Sequence variants of a minibinder against PabA

The target is PabA from Lactobacillales.

Target sequence: MRLLLIDNYDSFTYLLVQYFEELACDLTVVTESENLSQVIRTSPDLICQIYDAIIISPGPKTPKEALFSHEVVQIYAGKLPLLGICLGQQVIAECFGGQVIRGEKPMHGKISQITHSGQGIFAGLSQNLRVARYHSLVVSQLPEDFIVDALSEDGVIQAFHHQKLNLWALQFHPESLITEHGHEMLKNFLKQV

Starting binder sequence: GNPRFKRLLKKFLKAVGKDMEEAYKLMEEIVKVILKHPKETKDFERDLKDLAEAAKGLPPEAEEMMQVLVKLLKIVIKAVKIAQ

Predicted structure:
Amino acid sequence: MRLLLIDNYDSFTYLLVQYFEELACDLTVVTESENLSQVIRTSPDLICQIYDAIIISPGPKTPKEALFSHEVVQIYAGKLPLLGICLGQQVIAECFGGQVIRGEKPMHGKISQITHSGQGIFAGLSQNLRVARYHSLVVSQLPEDFIVDALSEDGVIQAFHHQKLNLWALQFHPESLITEHGHEMLKNFLKQV
Amino acid sequence: GNPRFKRLLKKFLKAVGKDMEEAYKLMEEIVKVILKHPKETKDFERDLKDLAEAAKGLPPEAEEMMQVLVKLLKIVIKAVKIAQ
């Protein structure tokens, strides 16, 4: 399975790559500054022939500043399966008219427990999973076309998917060694491809 | 080798840097040929090597874009080889 990873200059992109490679995926990593980004913007039919899914990485920017990731979501939603992680989740929410705001407390490497749907990305997983959080921004509102898949104990949206499109999003970091069953969550996403 | 593949690559070399809309359309056809002929990957690799050599005569911007597009074609060939 071939994956296109949109790298928002995340310090830990290599961990995410490693997790997917362990699931027998072949990844192409691209930043907005590379020449491949121009092909991605201008030739979506060609990209859809080559890649099976797109992953939008974490990153230090706000979702409003992640312009290339916004373009990718706008072009490829409904054409290829998408998964957004942390910043990537927030970009997906904004592209569909959701709100991203500062949370009550910034999460700088904190562990939370999540309750989840038991479906999709969370199929076959136990409740109250520990997840790693590295964010100060949260999705506060989603359009009605989205389904919330997980909440942390503080009531923050931690996962959602689109009702009709193959779009999935995680606020926490499945690639962190602290996150329980992060590898299985990514495997479950690949089952949706 | 595959005469259609060679003809498509010849047109592709002429289009890159001059008519990028045509170049991308040719890329789509080139990808289809690779996918339809999984036993010819050795020949396709040789023809791509010849294309990369011929691309050295392009202006620098066009050569850079050709390198990106050739990389994408190599990814498709690799996927076909693994599936065998």

Nothing here was measured in an experiment; all structures and binding effects are computational predictions.

The binder edit Leu72 to Gln is flagged for a predicted loss of affinity relative to the starting design. Leu72, on helix 4, rests against the target's Leu36 and Ile50, whereas the variant cannot be placed on the target with confidence. A polar amide is probably a poor partner for these aliphatic side chains, which offer no hydrogen bonds to replace those it would make with water. The starting design is retained.

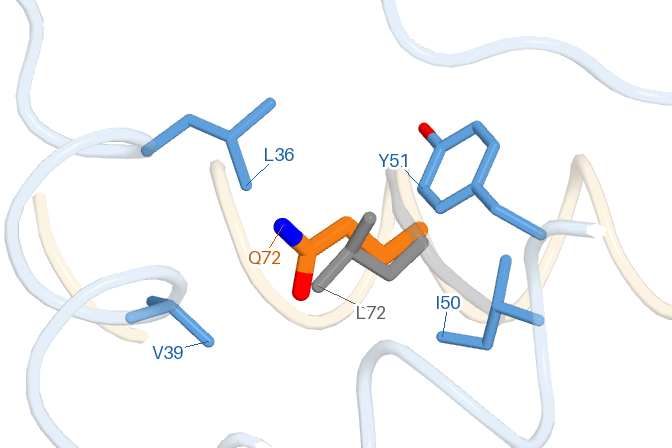
Leu72 to Gln, overlaid on the earlier design's pose, with the old side chain in gray, the new one in orange and target residues Leu36, Val39, Ile50 and Tyr51 in blue. Each close-up shows one of several predicted models, with close polar atoms joined by dashes; the text goes by what most predictions agree on, which may be fewer bonds.

Glu64 to Ser together with Ile75 to Val gives what is predicted to be a better binder. Both positions lie on helix 4. Glu64 only grazes the target's Asn35, while Ser64 forms a hydrogen bond with it. Ile75 has marginal contact with the target's Arg2, Thr28, Ile50 and Tyr51, while the smaller Val75 settles against Arg2 and Ile50. The binder's Lys78 also gains packing against its salt-bridge partner on the target, Asp26. Shorter side chains may let the helix seat more closely, although neither edit can be credited alone. Both are carried forward.

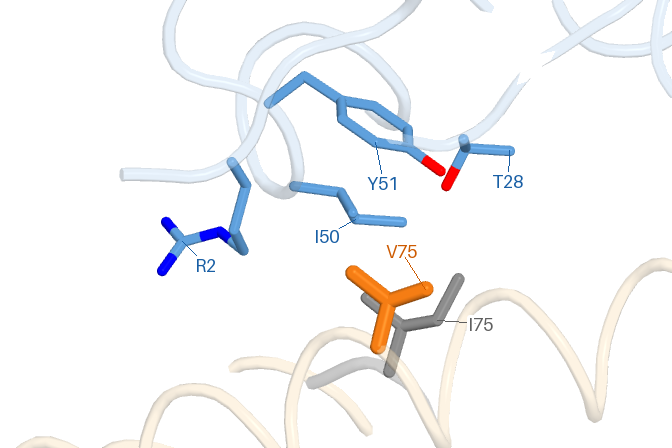
Ile75 to Val, with target residues Arg2, Thr28, Ile50 and Tyr51.

The variant with Glu28 to Ser and Val70 to Ile is expected to bind the target better than the best design so far. Glu28, on helix 2, lies against the target's Leu46 and Gln49 but brings its negative charge close to the target's Asp45. Ser28 gives up that packing, keeps a backbone hydrogen bond to Gln49 and adds another hydrogen bond to it. Position 70, on helix 4, has no persistent target contact with either side chain, and the binder's Met65 gains contact with the target's Val39. Relief of charge repulsion and the added hydrogen bond are plausible causes, though Ile70 may contribute indirectly. Both edits are kept.

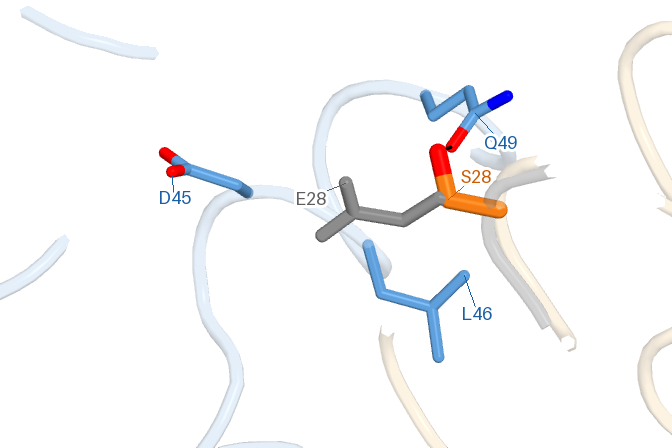
Glu28 to Ser, with target residues Asp45, Leu46 and Gln49.

For Met27 to Thr, predicted binding improves relative to the best design so far. Both side chains reach from helix 2 to the target's Leu46, and the binder's Met65 shifts from the target's Val39 to Gln38. These contacts do not clearly explain the gain, although a compact threonine may fit beside Leu46 more easily than a long, flexible methionine. Thr27 is carried forward.

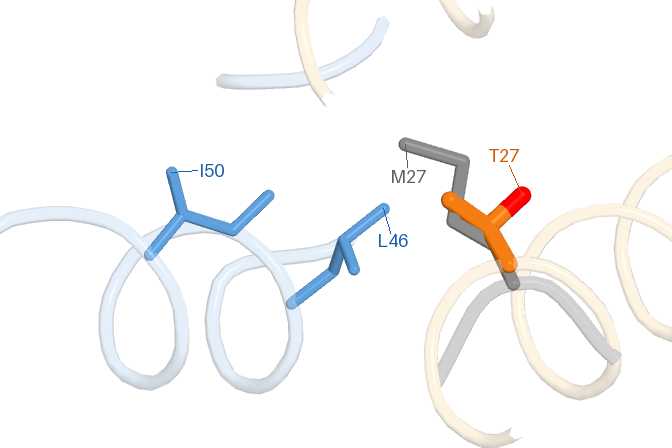
Met27 to Thr, with target residues Leu46 and Ile50.

Ser64 to Leu can be regarded as a downgrade to modelled binding. The serine's hydrogen bond to the target's Asn35 is lost, and the leucine only brushes that residue. An amide on the target appears better served by a small hydroxyl than by a hydrocarbon side chain that cannot hydrogen-bond. Ser64 stays.

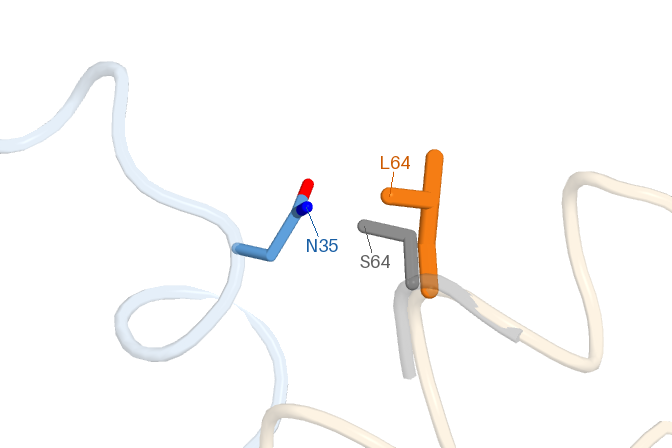
Ser64 to Leu, with target residue Asn35.

Tyr24 to Phe with Lys25 to Ser, compared with the best design so far, is predicted to reduce affinity. On helix 2, Phe24 preserves the ring's contacts with the target's Val39 and Ser43 but, lacking the hydroxyl, loses the hydrogen bond to Thr42. Position 25 has no lasting target contact before or after, and the binder's Met65 moves from the target's Gln38 back to Val39. The missing hydrogen bond is the likeliest cause, but the edits are not separated. Neither is kept.

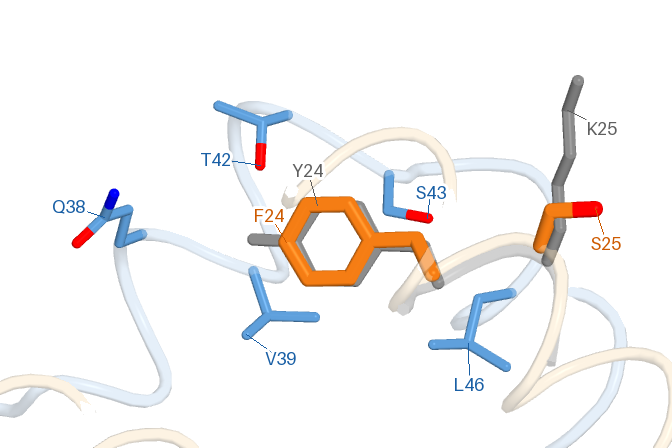
Tyr24 to Phe and Lys25 to Ser, with target residues Gln38, Val39, Thr42, Ser43 and Leu46.

Thr27 to Arg with Leu72 to Met is flagged for a large predicted loss of affinity. Beforehand, Thr27 meets the target's Leu46, and Leu72 sits among the target's Leu36, Ile50 and Tyr51; afterwards, no reliable bound arrangement emerges. Arginine brings bulk and charge to a nonpolar contact, and unbranched methionine may fill leucine's space poorly, so either or both could be responsible. Both edits are discarded.

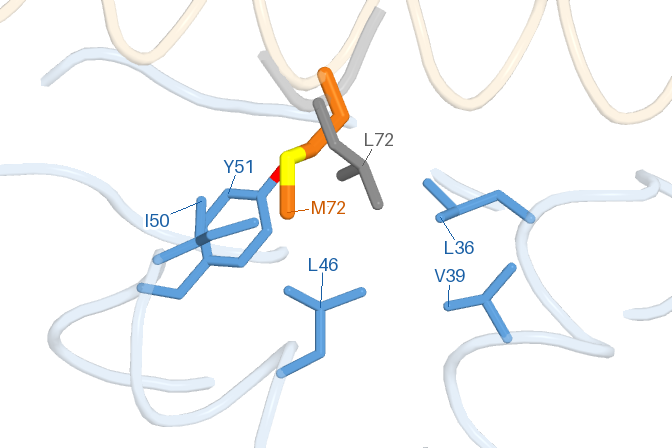
Leu72 to Met, overlaid on the earlier design's pose, with target residues Leu36, Val39, Leu46, Ile50 and Tyr51.

Phe12 to Leu yields a design computed to be a better binder. Neither side chain at this helix 1 position engages the target consistently, although the binder's Val75 regains packing against the target's Ile50. The effect is presumably indirect, perhaps through the way the binder's helices fit together. Leu12 is carried forward.

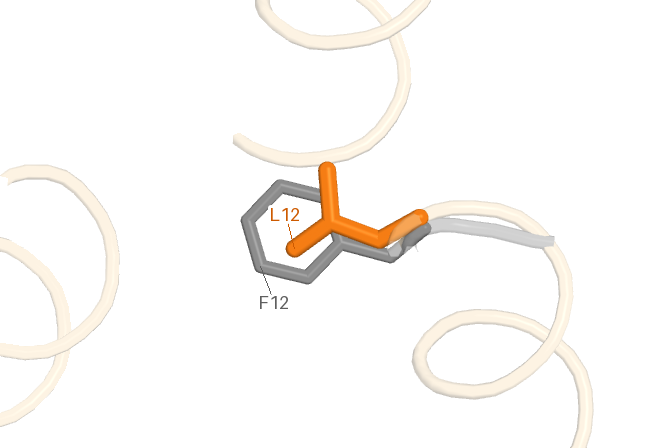
Phe12 to Leu, with no target residue near enough to be drawn.

The variant with Thr27 to Met and Val68 to Leu is expected to bind far worse than the best design so far. Position 27 still contacts the target's Leu46, and position 68, on helix 4, still contacts the target's Asn35 and Leu36, so the contacts leave the loss unexplained. Met27 reverses an earlier favorable edit and probably accounts for some of it, while the larger Leu68 may add crowding. Thr27 and Val68 remain.

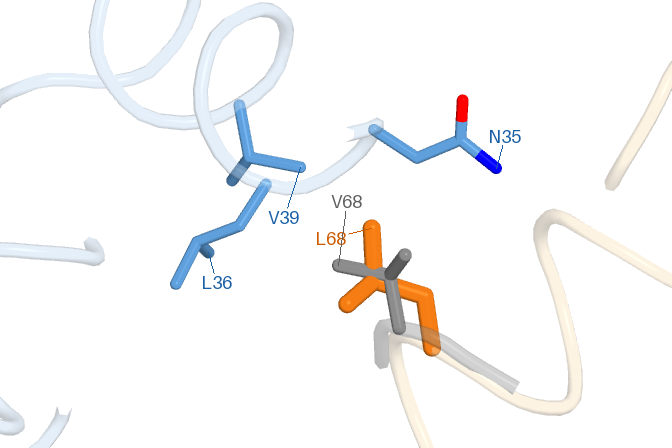
Val68 to Leu, with target residues Asn35, Leu36 and Val39.

For Glu21 to Lys with Tyr24 to Phe, predicted binding deteriorates sharply. Phe24 again keeps contact with the target's Val39 and Ser43 and forfeits the hydrogen bond to Thr42, while the binder's Met65 picks up contact with Val39. A second loss involving Phe24 supports a role for the tyrosine hydroxyl. Position 21, also on helix 2, makes no stable target contact in either form, but its charge reversal could add an indirect penalty. Neither edit is adopted.

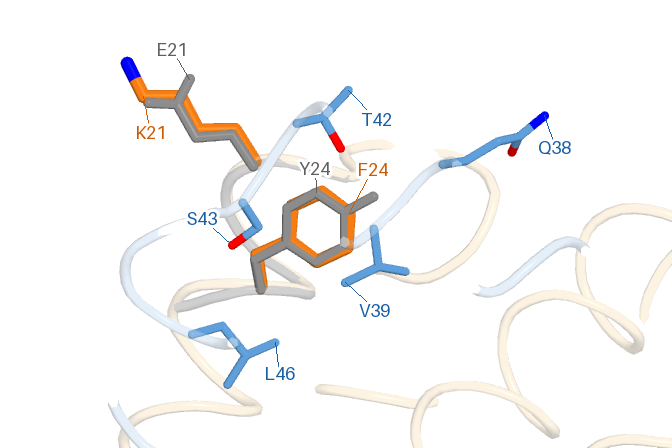
Tyr24 to Phe and Glu21 to Lys, with target residues Gln38, Val39, Thr42, Ser43 and Leu46.

Leu72 to His amounts to a severe downgrade to modelled binding. Leucine nestles against the target's Leu36, Ile50 and Tyr51, whereas the histidine variant has no dependable placement on the target. As with glutamine, a polar group seems ill suited to this hydrophobic patch, and the flat ring may also have an unsuitable shape. Leu72 is retained.

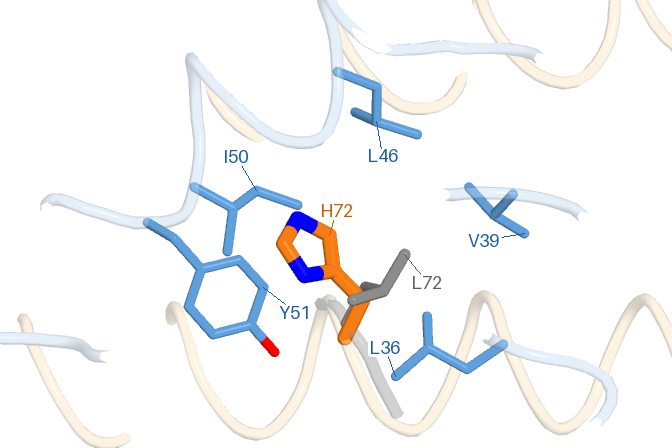
Leu72 to His, overlaid on the earlier design's pose, with target residues Leu36, Val39, Leu46, Ile50 and Tyr51.

Met65 to Tyr, compared with the best design so far, is predicted to leave affinity about the same. Met65, on helix 4, skims the target's Asn35, Gln38 and Val39, and tyrosine lies more fully against them. The added contact may be offset by the cost of shielding a partly polar surface from water. Met65 stays.

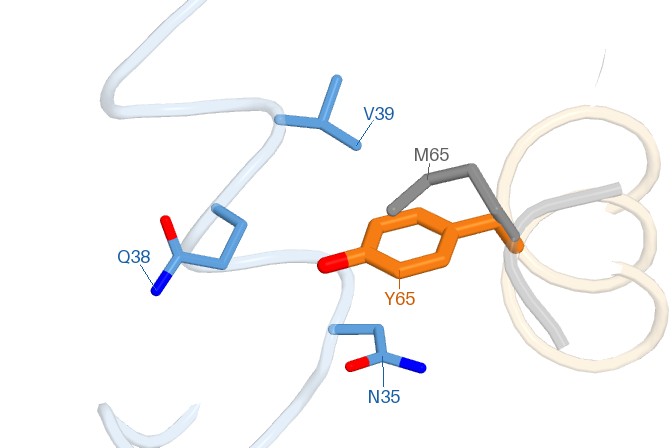
Met65 to Tyr, with target residues Asn35, Gln38 and Val39.

Ser28 to Asn is flagged for a large drop in computed affinity. Asparagine retains the serine's hydrogen bonding to the target's Gln49, including the backbone bond, so the contacts do not account for the result. Since the design with Glu28 also fares worse than its successor with serine, room at this position may be limited. Ser28 is kept.

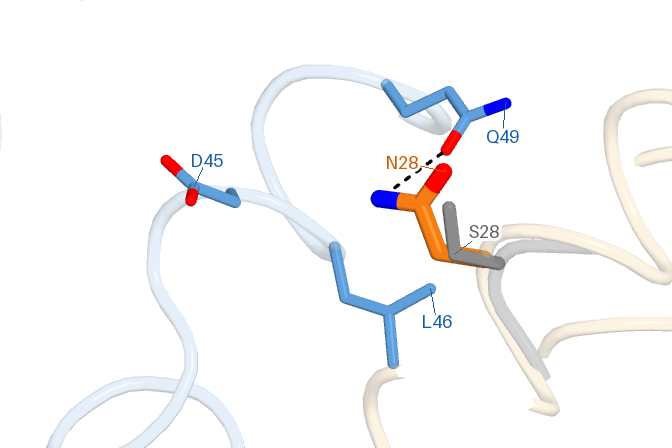
Ser28 to Asn, with target residues Asp45, Leu46 and Gln49.

Lys32 to Ser is predicted to be a roughly neutral change. Lys32, on helix 2, has only glancing contact with the target's Gln49, and Ser32 forms a hydrogen bond to it. That bond may add little because the binder's Ser28 already engages Gln49, or because water competes for it. The edit is not carried forward.

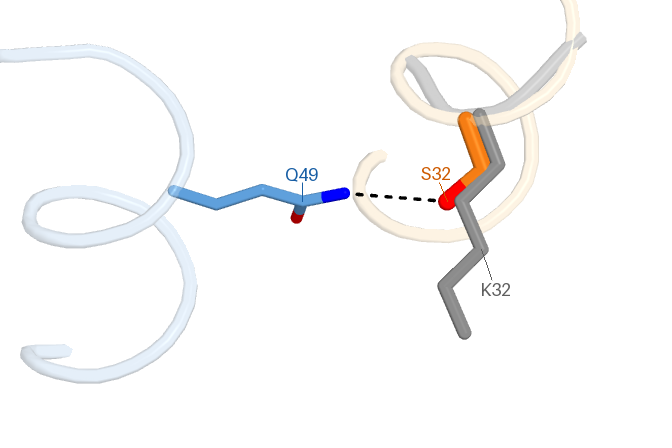
Lys32 to Ser, with target residue Gln49.

The variant with Tyr24 to Gly and Ala79 to Gln is expected to bind far worse. Glycine loses the tyrosine's packing on the target's Val39 and Ser43 and its hydrogen bond to Thr42, leaving faint contact with Ser43 and Leu46. On helix 4, Ala79 sits against the target's Arg2, whereas Gln79 only grazes Arg2 and Ile50. The binder's Leu69 gains contact with the target's Val39, but its Val31 and Val75 lose packing against the target's Ile50, as does its Lys78 against Asp26. This suggests a broad loosening to which either edit could contribute, and neither is kept.

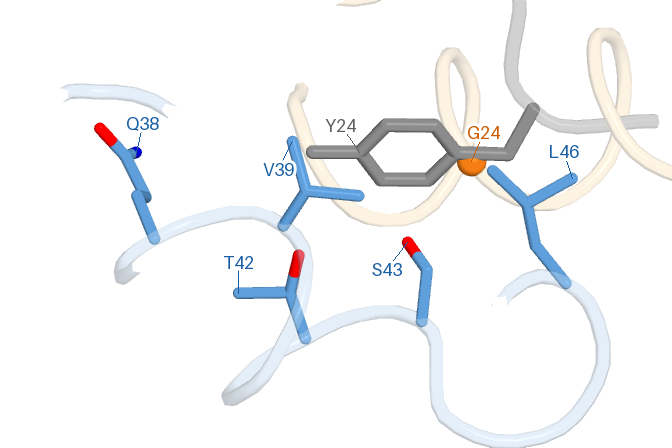
Tyr24 to Gly, with target residues Gln38, Val39, Thr42, Ser43 and Leu46.

The best design overall carries Phe12 to Leu, Met27 to Thr, Glu28 to Ser, Glu64 to Ser, Val70 to Ile and Ile75 to Val. It is predicted to bind far better than the starting design, with a confidently modelled interface.

Final binder sequence: GNPRFKRLLKKLLKAVGKDMEEAYKLTSEIVKVILKHPKETKDFERDLKDLAEAAKGLPPEAESMMQVLIKLLKVVIKAVKIAQ

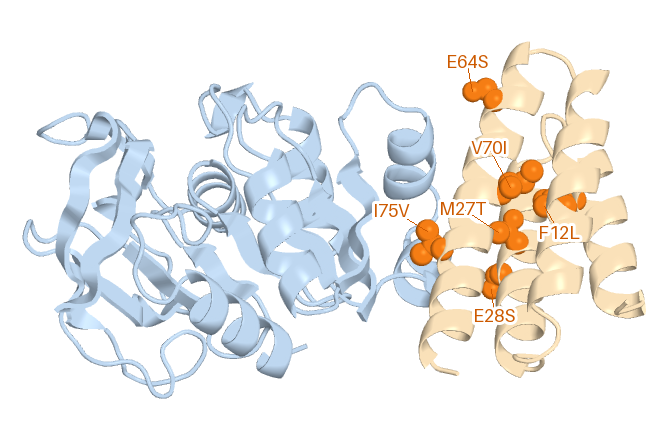
The final complex, with the target in pale blue, the binder in pale orange and side chains that differ from the start as orange spheres.

The predictions favor a binder whose helices 2 and 4 cover the target's hydrophobic Leu36, Val39, Leu46 and Ile50. On helix 4 they favor leucine at position 72, flanked by compact valines at 68, 75 and 76, with Ala79 against the target's Arg2. On helix 2 they favor Thr27 against the target's Leu46, Val31 against Gln49 and Ile50, and tyrosine at 24, which offers both a ring for the target's Val39 and Ser43 and a hydroxyl for Thr42. The preferred polar partners are small serines at binder positions 28 and 64 for the target's Gln49 and Asn35, and the binder's Lys78 for the target's Asp26.

The predictions disfavor polar residues at binder position 72, the larger side chains tried at 27, 28 and 64, and probably negative charge near the target's Asp45. Replacing the binder's Tyr24 or enlarging its Val68 or Ala79 also looks unfavorable, although that evidence comes only from paired edits. Extra contact at binder positions 32 and 65 brings no predicted benefit.